A lone tryptophan sits in a loop at the binding site, a surface otherwise made largely of helices bearing aromatic, aliphatic and a few charged side chains. The target is restriction endonuclease subunit S from Eubacteriales, or possibly one domain of it, and the binder is a 66-residue minibinder with three helices.

Target sequence: MVWNEQLKRTIPDGWTTNPLSDIFTFKSGYSFSSDLYEVSGKYKLLTIKNVQNNGINLNADNYINVLPDNVPDYCLLKAQDILMSLTGNVGRVGIMYADNCLLNQRVALAEPVNINQRVFVYFLLKSDIIHKQYEMIANGSSQQNLSPIEAEKVIIAYNPEVATKFSTLCNEYLNTIVSNLAENQELINIRDWLLPILMNGQATISD

Starting binder sequence: MSEEDLRAYRELAELFDKYLKETGGDIEEAMLRVMRVIDREYPDLFYNLGYILYLVLMALEEAAKR

Modelled complex:
């Protein structure tokens, strides 16, 4: 065990440390003009309110029907994309379980440098080790915000082969998590479809 | 660390010792079995236990170099 100045603790001899920028990068979303906002449509616009502690909530206030030509491909979200809030409740992390959702500029996508380490990136960002460091960074800022640049500078003990092995061993957990989130959302959609029908039936006494 | 977290980690360490014996010393399989139980019993600790599994794999990789 040797003292490691970057981590401010002792670590086993032979371990190496790396900034998170070697493992994944944060990509900020797109600033969609409010002129494009509609009350319904093809693409749900996800904002910081949709990234919650218990996962991504798909109740969108605004929809986009026509994508601007210059929207980056990563802003069209897909299942297993990892999102993090940059403002508000800083460091809330969620995983996507649906398609046809768009990334707003106040939310970041955590994109693995090596796609075979996506599971490791998700577990890492969900852990208290990272969440507490992000809270400290945000609390030390004048705006109570988390800069992607500062967030990517956080140091961990890292071995890329071990991170890949971890991801392989835990892949079934991530797949189950994403599948369960998608199923729960479908059940919620069914409930929300049925509730007005039931309320109208209860309110209609004349028949 | 709270008293409730300390109790949880002690129970999980006991489960780990049990599974380590049942798997004939397979540390990786024993940890994965603990993670399956923790999702039900202590869901708030699931991702923290995942990070601990990563650190165990780091230690095993370094030991294999010796």
């Amino acid at each position: 065990m040797v003292w490691n100045e970057q981590l401010k603790r002792t670590i086993p001899d032979g371990w190496t440390t790396n900034p998170l920028s070697d493992i994944f990068t944060f990509k900020s979303g797109y600033s969609f003009s409010s002129d494009l906002y509609e009350v319904s449509g093809k693409y749900k616009l996800l904002t910081i309110k949709n990234v919650q502690n218990n996962g991504i909530n798909l109740n969108a206030d605004n929809y986009i029907n026509v994508l601007p030509d210059n929207v980056p491909d990563y802003c069209l979200l897909k299942a297993q994309d990892i999102l993090m809030s940059l403002t508000g409740n800083v460091g809330r992390v969620g995983i996507m379980y649906a398609d046809n959702c768009l990334l707003n500029q106040r939310v970041a996508l955590a994109e693995p440098v090596n796609i075979n380490q996506r599971v490791f990136v998700y577990f890492l960002l969900k852990s208290d080790i990272i969440h507490k460091q992000y809270e400290m960074i945000a609390n030390g800022s004048s705006q109570q915000n988390l800069s992607p640049i500062e967030a990517e500078k956080v140091i961990i003990a890292y071995n890329p082969e071990v991170a890949t092995k971890f991801s392989t061993l835990c892949n079934e957990y991530l797949n189950t998590i994403v599948s369960n989130l998608a199923e729960n959302q479908e059940l919620i959609n069914i409930r929300d479809w049925l509730l007005p029908i039931l309320m109208n039936g209860q309110a209609t006494i004349s028949d | 660390m709270s008293e409730e977290d300390l109790r949880a980690y002690r129970e999980l360490a006991e489960l780990f010792d049990k599974y380590l014996k049942e798997t004939g010393g397979d540390i990786e399989e024993a940890m994965l079995r603990v993670m399956r139980v923790i999702d039900r019993e202590y869901p708030d600790l699931f991702y923290n236990l995942g990070y601990i599994l990563y650190l165990v794999l780091m230690a095993l990789e370094e030991a294999a170099k010796r």

The structures and binding effects here are a model's computed guesses, plausible perhaps, but never measured.

At the start, binder helix 3 runs from target Lys126 and Asp128, past Phe120 and Phe166, to that tryptophan, Trp15. Helix 2 lies against target Lys165, Leu169 and Tyr173. Each design is made from, and compared with, the baseline, meaning the best binder so far.

## Design 1: position 55

The edit is leucine 55 to valine in binder helix 3, where the leucine rests against target Trp15. Predicted affinity is much lower, and the edit is dropped. The model cannot place the binder with confidence. Valine is shorter and less suited to a helix, so it may both fall short of the tryptophan and unsettle helix 3.

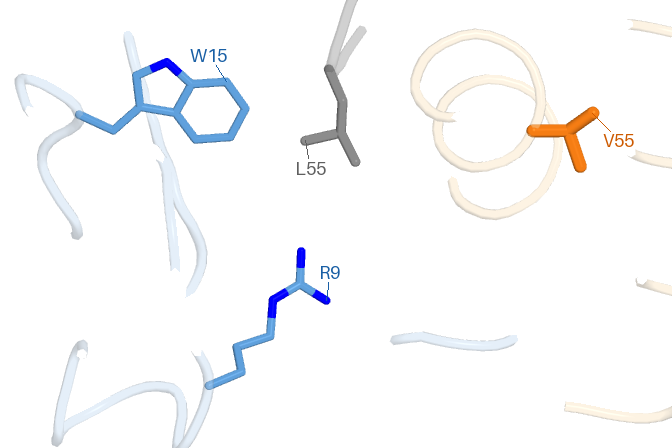
Leucine 55 (gray, old) to valine (orange, new), overlaid on the baseline pose with target Arg9 and Trp15 (blue). These views use one predicted model apiece and draw its polar contacts as dashes; only those that persist from model to model count as bonds in the text.

## Design 2: positions 59 and 62

Helix 3 takes two edits, alanine 59 to serine and glutamate 62 to lysine. The alanine grazes target Trp15, and the glutamate lies against Gly14 and Trp15. The pair scores far below the baseline and is discarded. No reliable pose emerges. Added polarity or a reversed charge beside the tryptophan loop could be responsible, but the two cannot be separated.

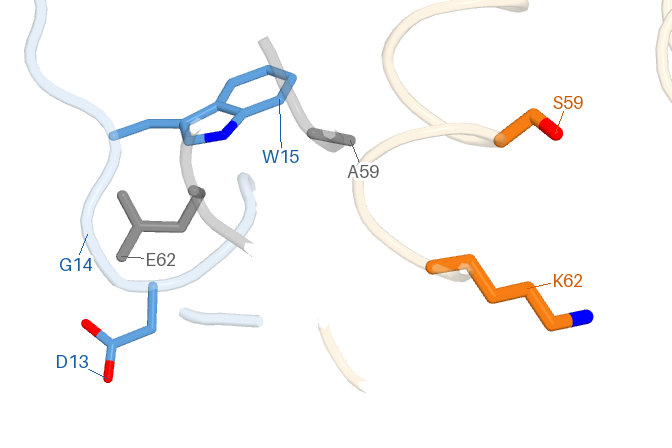
Alanine 59 to serine and glutamate 62 to lysine, overlaid on the baseline pose with target Asp13, Gly14 and Trp15.

## Design 3: position 13

Alanine 13 to glutamate changes a residue in binder helix 1 that has no lasting contact with the target. It is predicted to impair binding severely, so the baseline stands. The binder's placement becomes uncertain, which the contacts do not explain. The larger, charged side chain might disturb the binder's own fold.

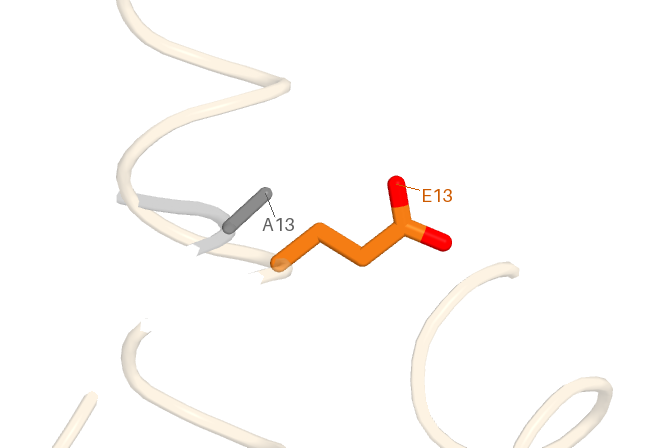
Alanine 13 to glutamate, overlaid on the baseline pose, with no target residue near enough to draw.

## Design 4: positions 48 and 66

The edits are asparagine 48 to leucine and arginine 66 to serine. Binder Asn48, in helix 3, hydrogen bonds to both the backbone and side chain of target Asp128, while the terminal Arg66 only brushes target Asp13.

Together they are predicted to be strongly deleterious, and neither is kept. The model finds no convincing pose. Leucine's side chain cannot form hydrogen bonds, which makes it the likelier cause, though it is not tested alone.

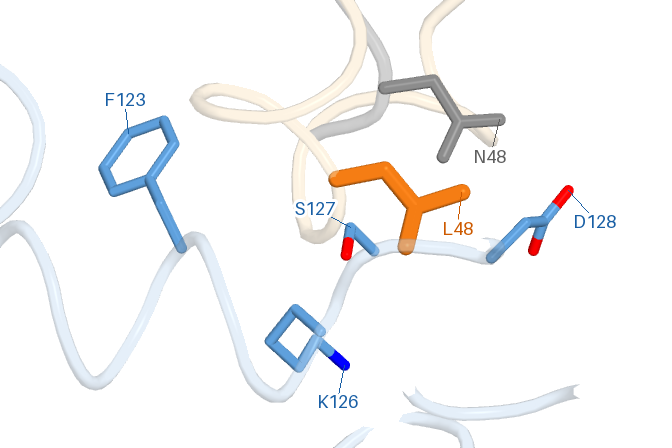
Asparagine 48 to leucine, overlaid on the baseline pose with target Phe123, Lys126, Ser127 and Asp128.

## Design 5: positions 47 and 61

Tyrosine 47 to aspartate comes with glutamate 61 to histidine, toward opposite ends of helix 3. The tyrosine touches target Tyr122, Phe123 and Lys126. The glutamate touches target Val162 and sits near the like charge of Glu161.

Predicted affinity is far lower, leaving the baseline unchanged. The complex has no dependable pose. Any relief of charge repulsion may be outweighed by losing the tyrosine ring, although either edit could contribute to the drop.

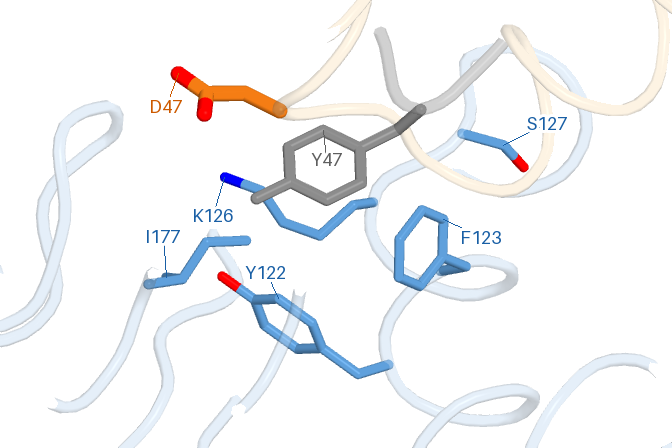
Tyrosine 47 to aspartate, overlaid on the baseline pose with target Tyr122, Phe123, Lys126, Ser127 and Ile177.

## Design 6: position 55

Leucine 55 to lysine puts a long, positive side chain where the binder meets target Trp15. This design scores far below the baseline and is set aside. The binder adopts a different pose, in which the lysine has no steady partner on the target. Taken with the valine result, this suggests that the position needs both leucine's reach and its nonpolar character.

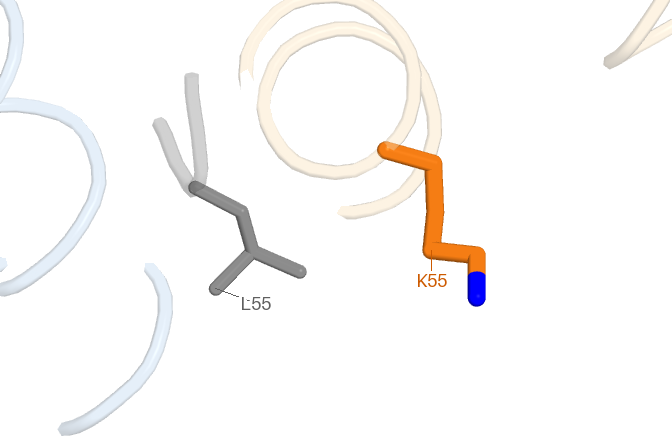
Leucine 55 to lysine, with the old binder overlaid on the new pose and no target residue near enough to draw.

## Design 7: positions 47 and 51

Two helix 3 residues change: tyrosine 47 to phenylalanine and tyrosine 51 to glutamate. The first contacts target Tyr122, Phe123 and Lys126, and the second Leu124 and Ile129.

The combination is predicted to impair binding greatly and is dropped. Where the binder sits is now unclear. Placing a carboxylate against aliphatic side chains seems more disruptive than removing a hydroxyl, but the effect of phenylalanine alone remains unknown.

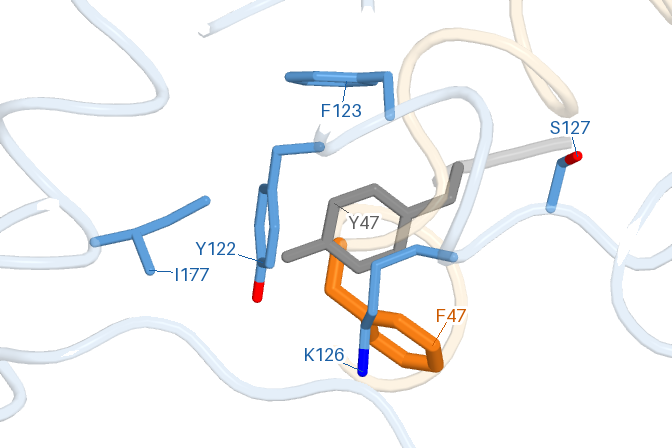
Tyrosine 47 to phenylalanine, overlaid on the baseline pose with target Tyr122, Phe123, Lys126, Ser127 and Ile177.

## Design 8: position 20

The edit is leucine 20 to tyrosine, at a helix 1 position that does not consistently touch the target. Predicted affinity is much lower, so the leucine stays. The model no longer settles on a pose. Interface contacts offer no explanation, though a bulky ring might fit poorly among the binder's helices.

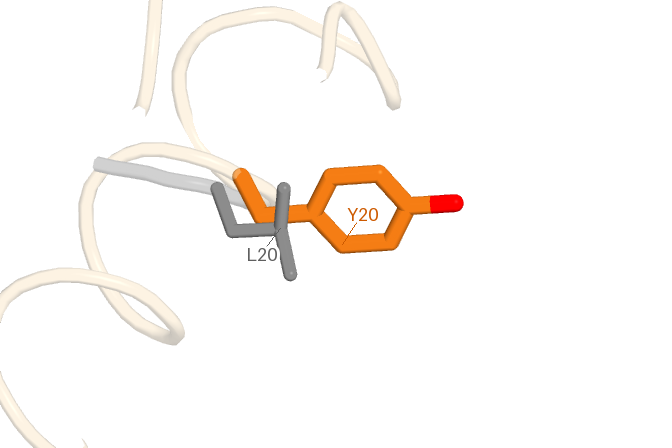
Leucine 20 to tyrosine, overlaid on the baseline pose, with no target residue near enough to draw.

## Design 9: position 47

Tyrosine 47 to aspartate now appears alone, replacing the binder ring that meets target Tyr122, Phe123 and Lys126. It is predicted to be highly deleterious and is not kept. There is again no trustworthy pose, so this edit suffices for a drop like that of design 5. A short acid probably cannot replace broad packing against two aromatic rings, even with a lysine nearby.

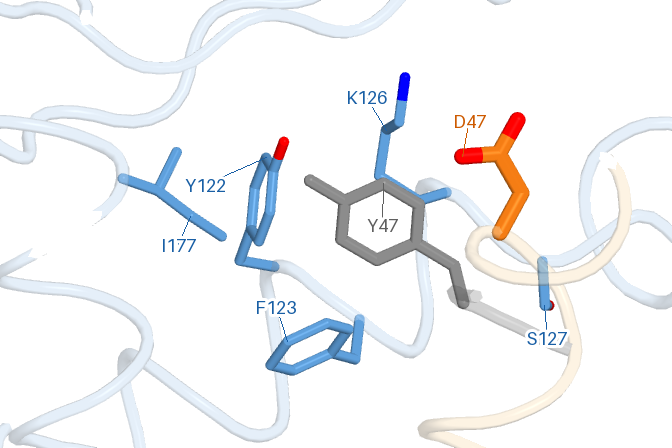
Tyrosine 47 to aspartate, with target Tyr122, Phe123, Lys126, Ser127 and Ile177.

## Design 10: positions 28 and 45

The edits are glutamate 28 to aspartate and leucine 45 to aspartate. Binder Glu28, in helix 2, forms a salt bridge with target Lys165. Binder Leu45 lies in the loop before helix 3, without a regular target contact.

The design scores far above the baseline and replaces it, carrying both edits forward. Binder Asp28 keeps the salt bridge and also touches target Leu169. Binder Met31 gains contacts with target Leu169 and Cys170, while binder Leu57 loses target Phe166. Both Asp45 and Asp5 of the binder now lie near the like charge of target Asp128.

The shorter acid may draw helix 2 closer, and aspartate may suit the loop better than leucine despite the repulsion. Neither edit can be credited individually.

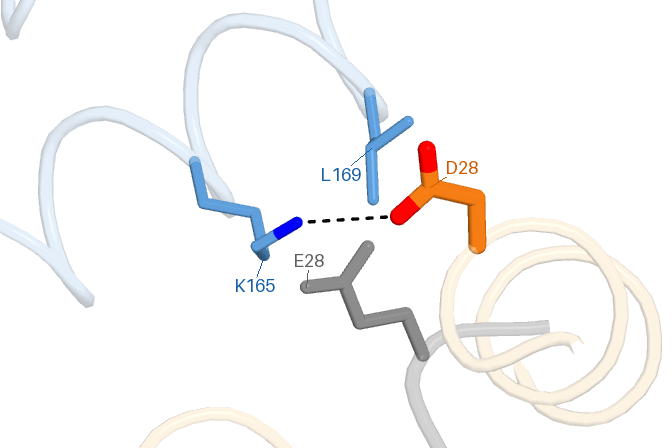
Glutamate 28 to aspartate, with the old binder overlaid on the new pose beside target Lys165 and Leu169.

## Design 11: position 47

Tyrosine 47 to leucine exchanges an aromatic side chain for an aliphatic one. In the new baseline, this tyrosine contacts target Tyr122, Phe123, Lys126 and Ile177. Predicted affinity is far lower, and the tyrosine is retained. The binder cannot be placed reliably. Since leucine and aspartate both fare badly, the patch probably needs the size and flat face of a ring, beyond simple hydrophobicity.

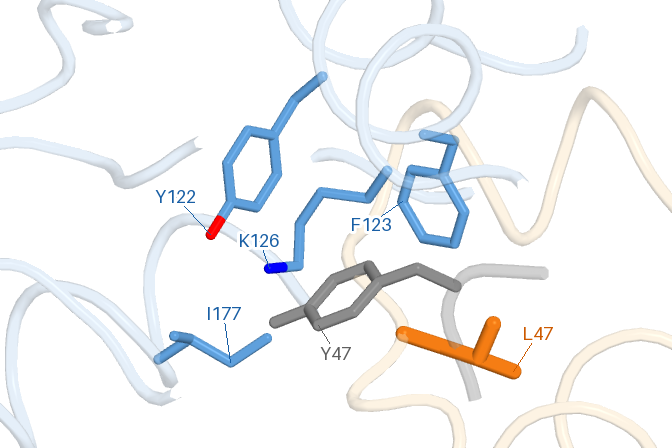
Tyrosine 47 to leucine, overlaid on the baseline pose with target Tyr122, Phe123, Lys126 and Ile177.

## Design 12: position 51

One helical turn along, tyrosine 51 to leucine replaces a binder ring lying against target Phe120, Leu124, Ser127 and Ile129. The edit is predicted to impair binding sharply and is discarded. The pose is too uncertain to assign new contacts. Leucine may cover too little of this mostly nonpolar patch.

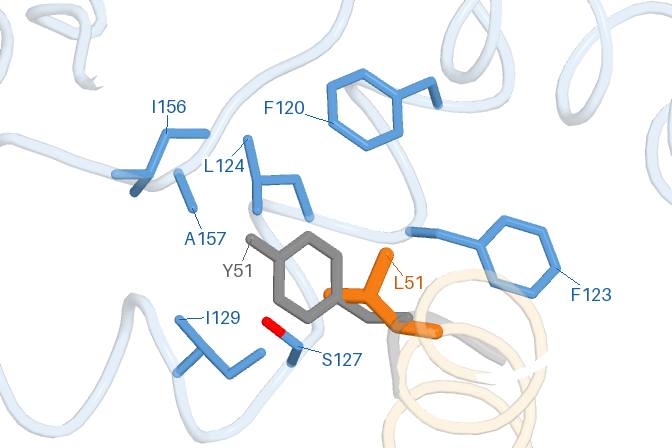
Tyrosine 51 to leucine, with target Phe120, Phe123, Leu124, Ser127, Ile129, Ile156 and Ala157.

## Design 13: position 1

Methionine 1 to lysine alters the binder's first residue, which touches target Arg9 and Ile129. The result scores below the baseline, so methionine stays. The lysine forms a salt bridge with target Asp128, and binder Asp5 is no longer close to that acid. However, the lysine also lies against the positive target Lys132. That repulsion and the lost methionine packing plausibly outweigh the new bridge.

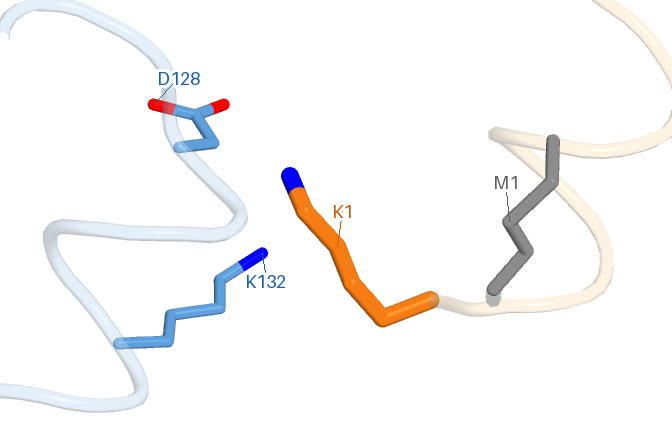
Methionine 1 to lysine, with the old binder overlaid on the new pose beside target Asp128 and Lys132.

## Design 14: position 31

The edit is methionine 31 to phenylalanine in helix 2, where the methionine meets target Leu169 and Cys170. It is predicted to improve binding, and this design becomes the baseline.

The ring keeps both contacts and adds target Phe166. Elsewhere, binder Leu57 reaches target Val162, and binder Glu61 trades its proximity to target Glu161 for a salt bridge with Lys165. A larger, more rigid side chain probably fills this hydrophobic surface better and may help seat helix 3.

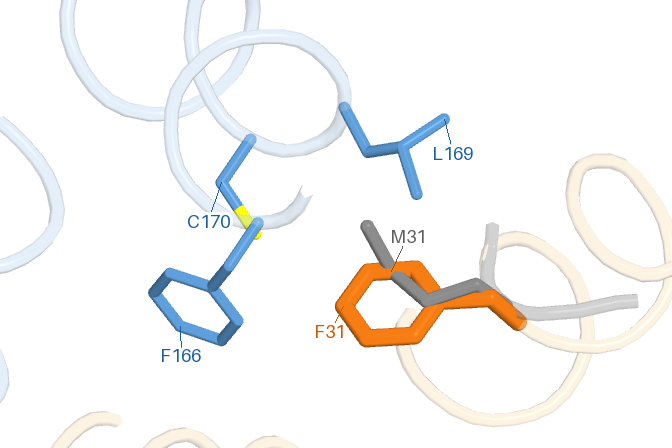
Methionine 31 to phenylalanine, with target Phe166, Leu169 and Cys170.

## Design 15: position 60

Leucine 60 to isoleucine moves a side-chain branch at a helix 3 position with no persistent target contact. Predicted affinity is much lower, and the baseline holds. Isoleucine makes no such contact either, so the interface does not account for the result. Branching next to the backbone may strain the helix or its packing within the binder.

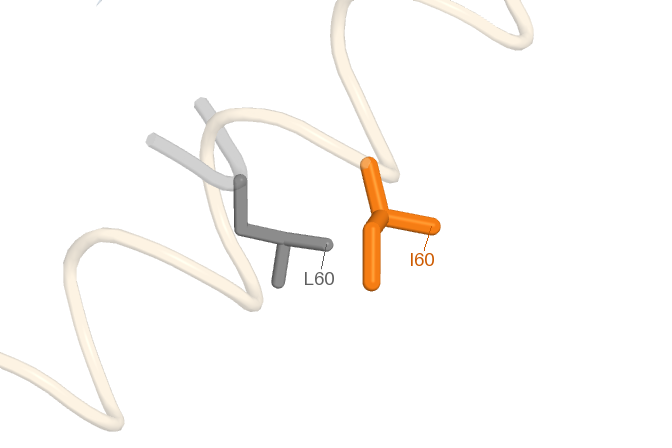
Leucine 60 to isoleucine, with no target residue near enough to draw.

## Design 16: position 51

Tyrosine 51 to isoleucine changes the binder residue that spans target Phe120, Leu124, Ser127 and Ile129. The edit is predicted to be deleterious and is not kept.

Isoleucine retains target Phe120 and Leu124 and adds Phe123, but loses Ser127 and Ile129. Binder Ala59 now touches target Pro12, and binder Asp5 is no longer near target Asp128. The penalty is milder than leucine's, though against a different baseline. Both results suggest that a smaller aliphatic residue cannot span the patch as tyrosine does.

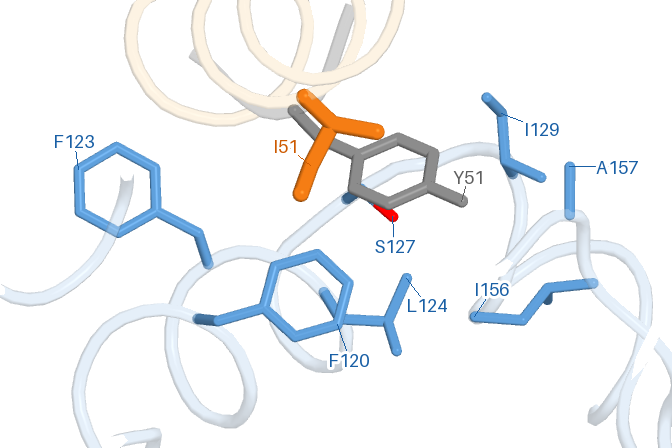
Tyrosine 51 to isoleucine, with target Phe120, Phe123, Leu124, Ser127, Ile129, Ile156 and Ala157.

## The resulting binder

Design 14 is the best overall, carrying glutamate 28 to aspartate, methionine 31 to phenylalanine and leucine 45 to aspartate. Its predicted affinity is far higher than the starting binder's, and its interface is modelled with confidence.

Final binder sequence: MSEEDLRAYRELAELFDKYLKETGGDIDEAFLRVMRVIDREYPDDFYNLGYILYLVLMALEEAAKR

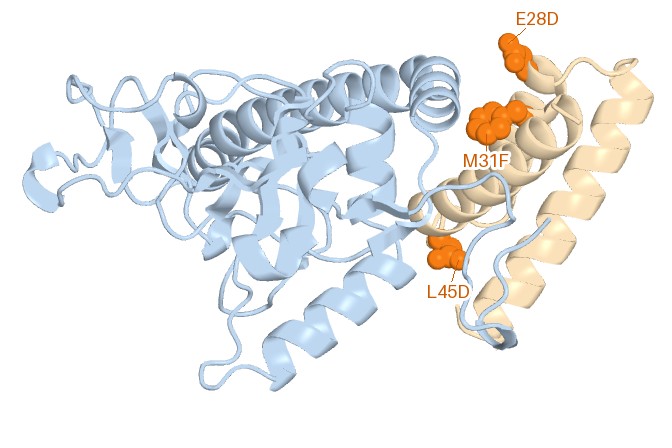
The whole final complex, with the target in pale blue, the binder in pale orange and the side chains that differ from the start as orange spheres.

## What the predictions favor

The predictions favor large aromatic residues along binder helix 3: Tyr47 against target Tyr122 and Phe123, and Tyr51 reaching from target Phe120 to Ile129. Leucine is preferred at binder position 55, although its initial contact with target Trp15 is not a steady feature of the final model. Binder Asn48, hydrogen bonded to target Asp128, and binder Glu62, beside the tryptophan loop, look worth keeping, on the evidence of paired edits only. Binder Met35, Phe46, Tyr54 and Met58 also supply hydrophobic packing, but none is tested.

On helix 2, the favored arrangement is phenylalanine at position 31 against target Phe166, Leu169 and Cys170, with an acid at position 28 facing target Lys165. Aspartate there is supported only together with binder Asp45.

The predictions argue against acidic or smaller aliphatic replacements for binder Tyr47 and Tyr51, valine or lysine at position 55, and a lysine at position 1 that meets target Lys132. They also favor leaving binder Ala13, Leu20 and Leu60 alone, since even a conservative edit without direct target contact can carry a large predicted cost.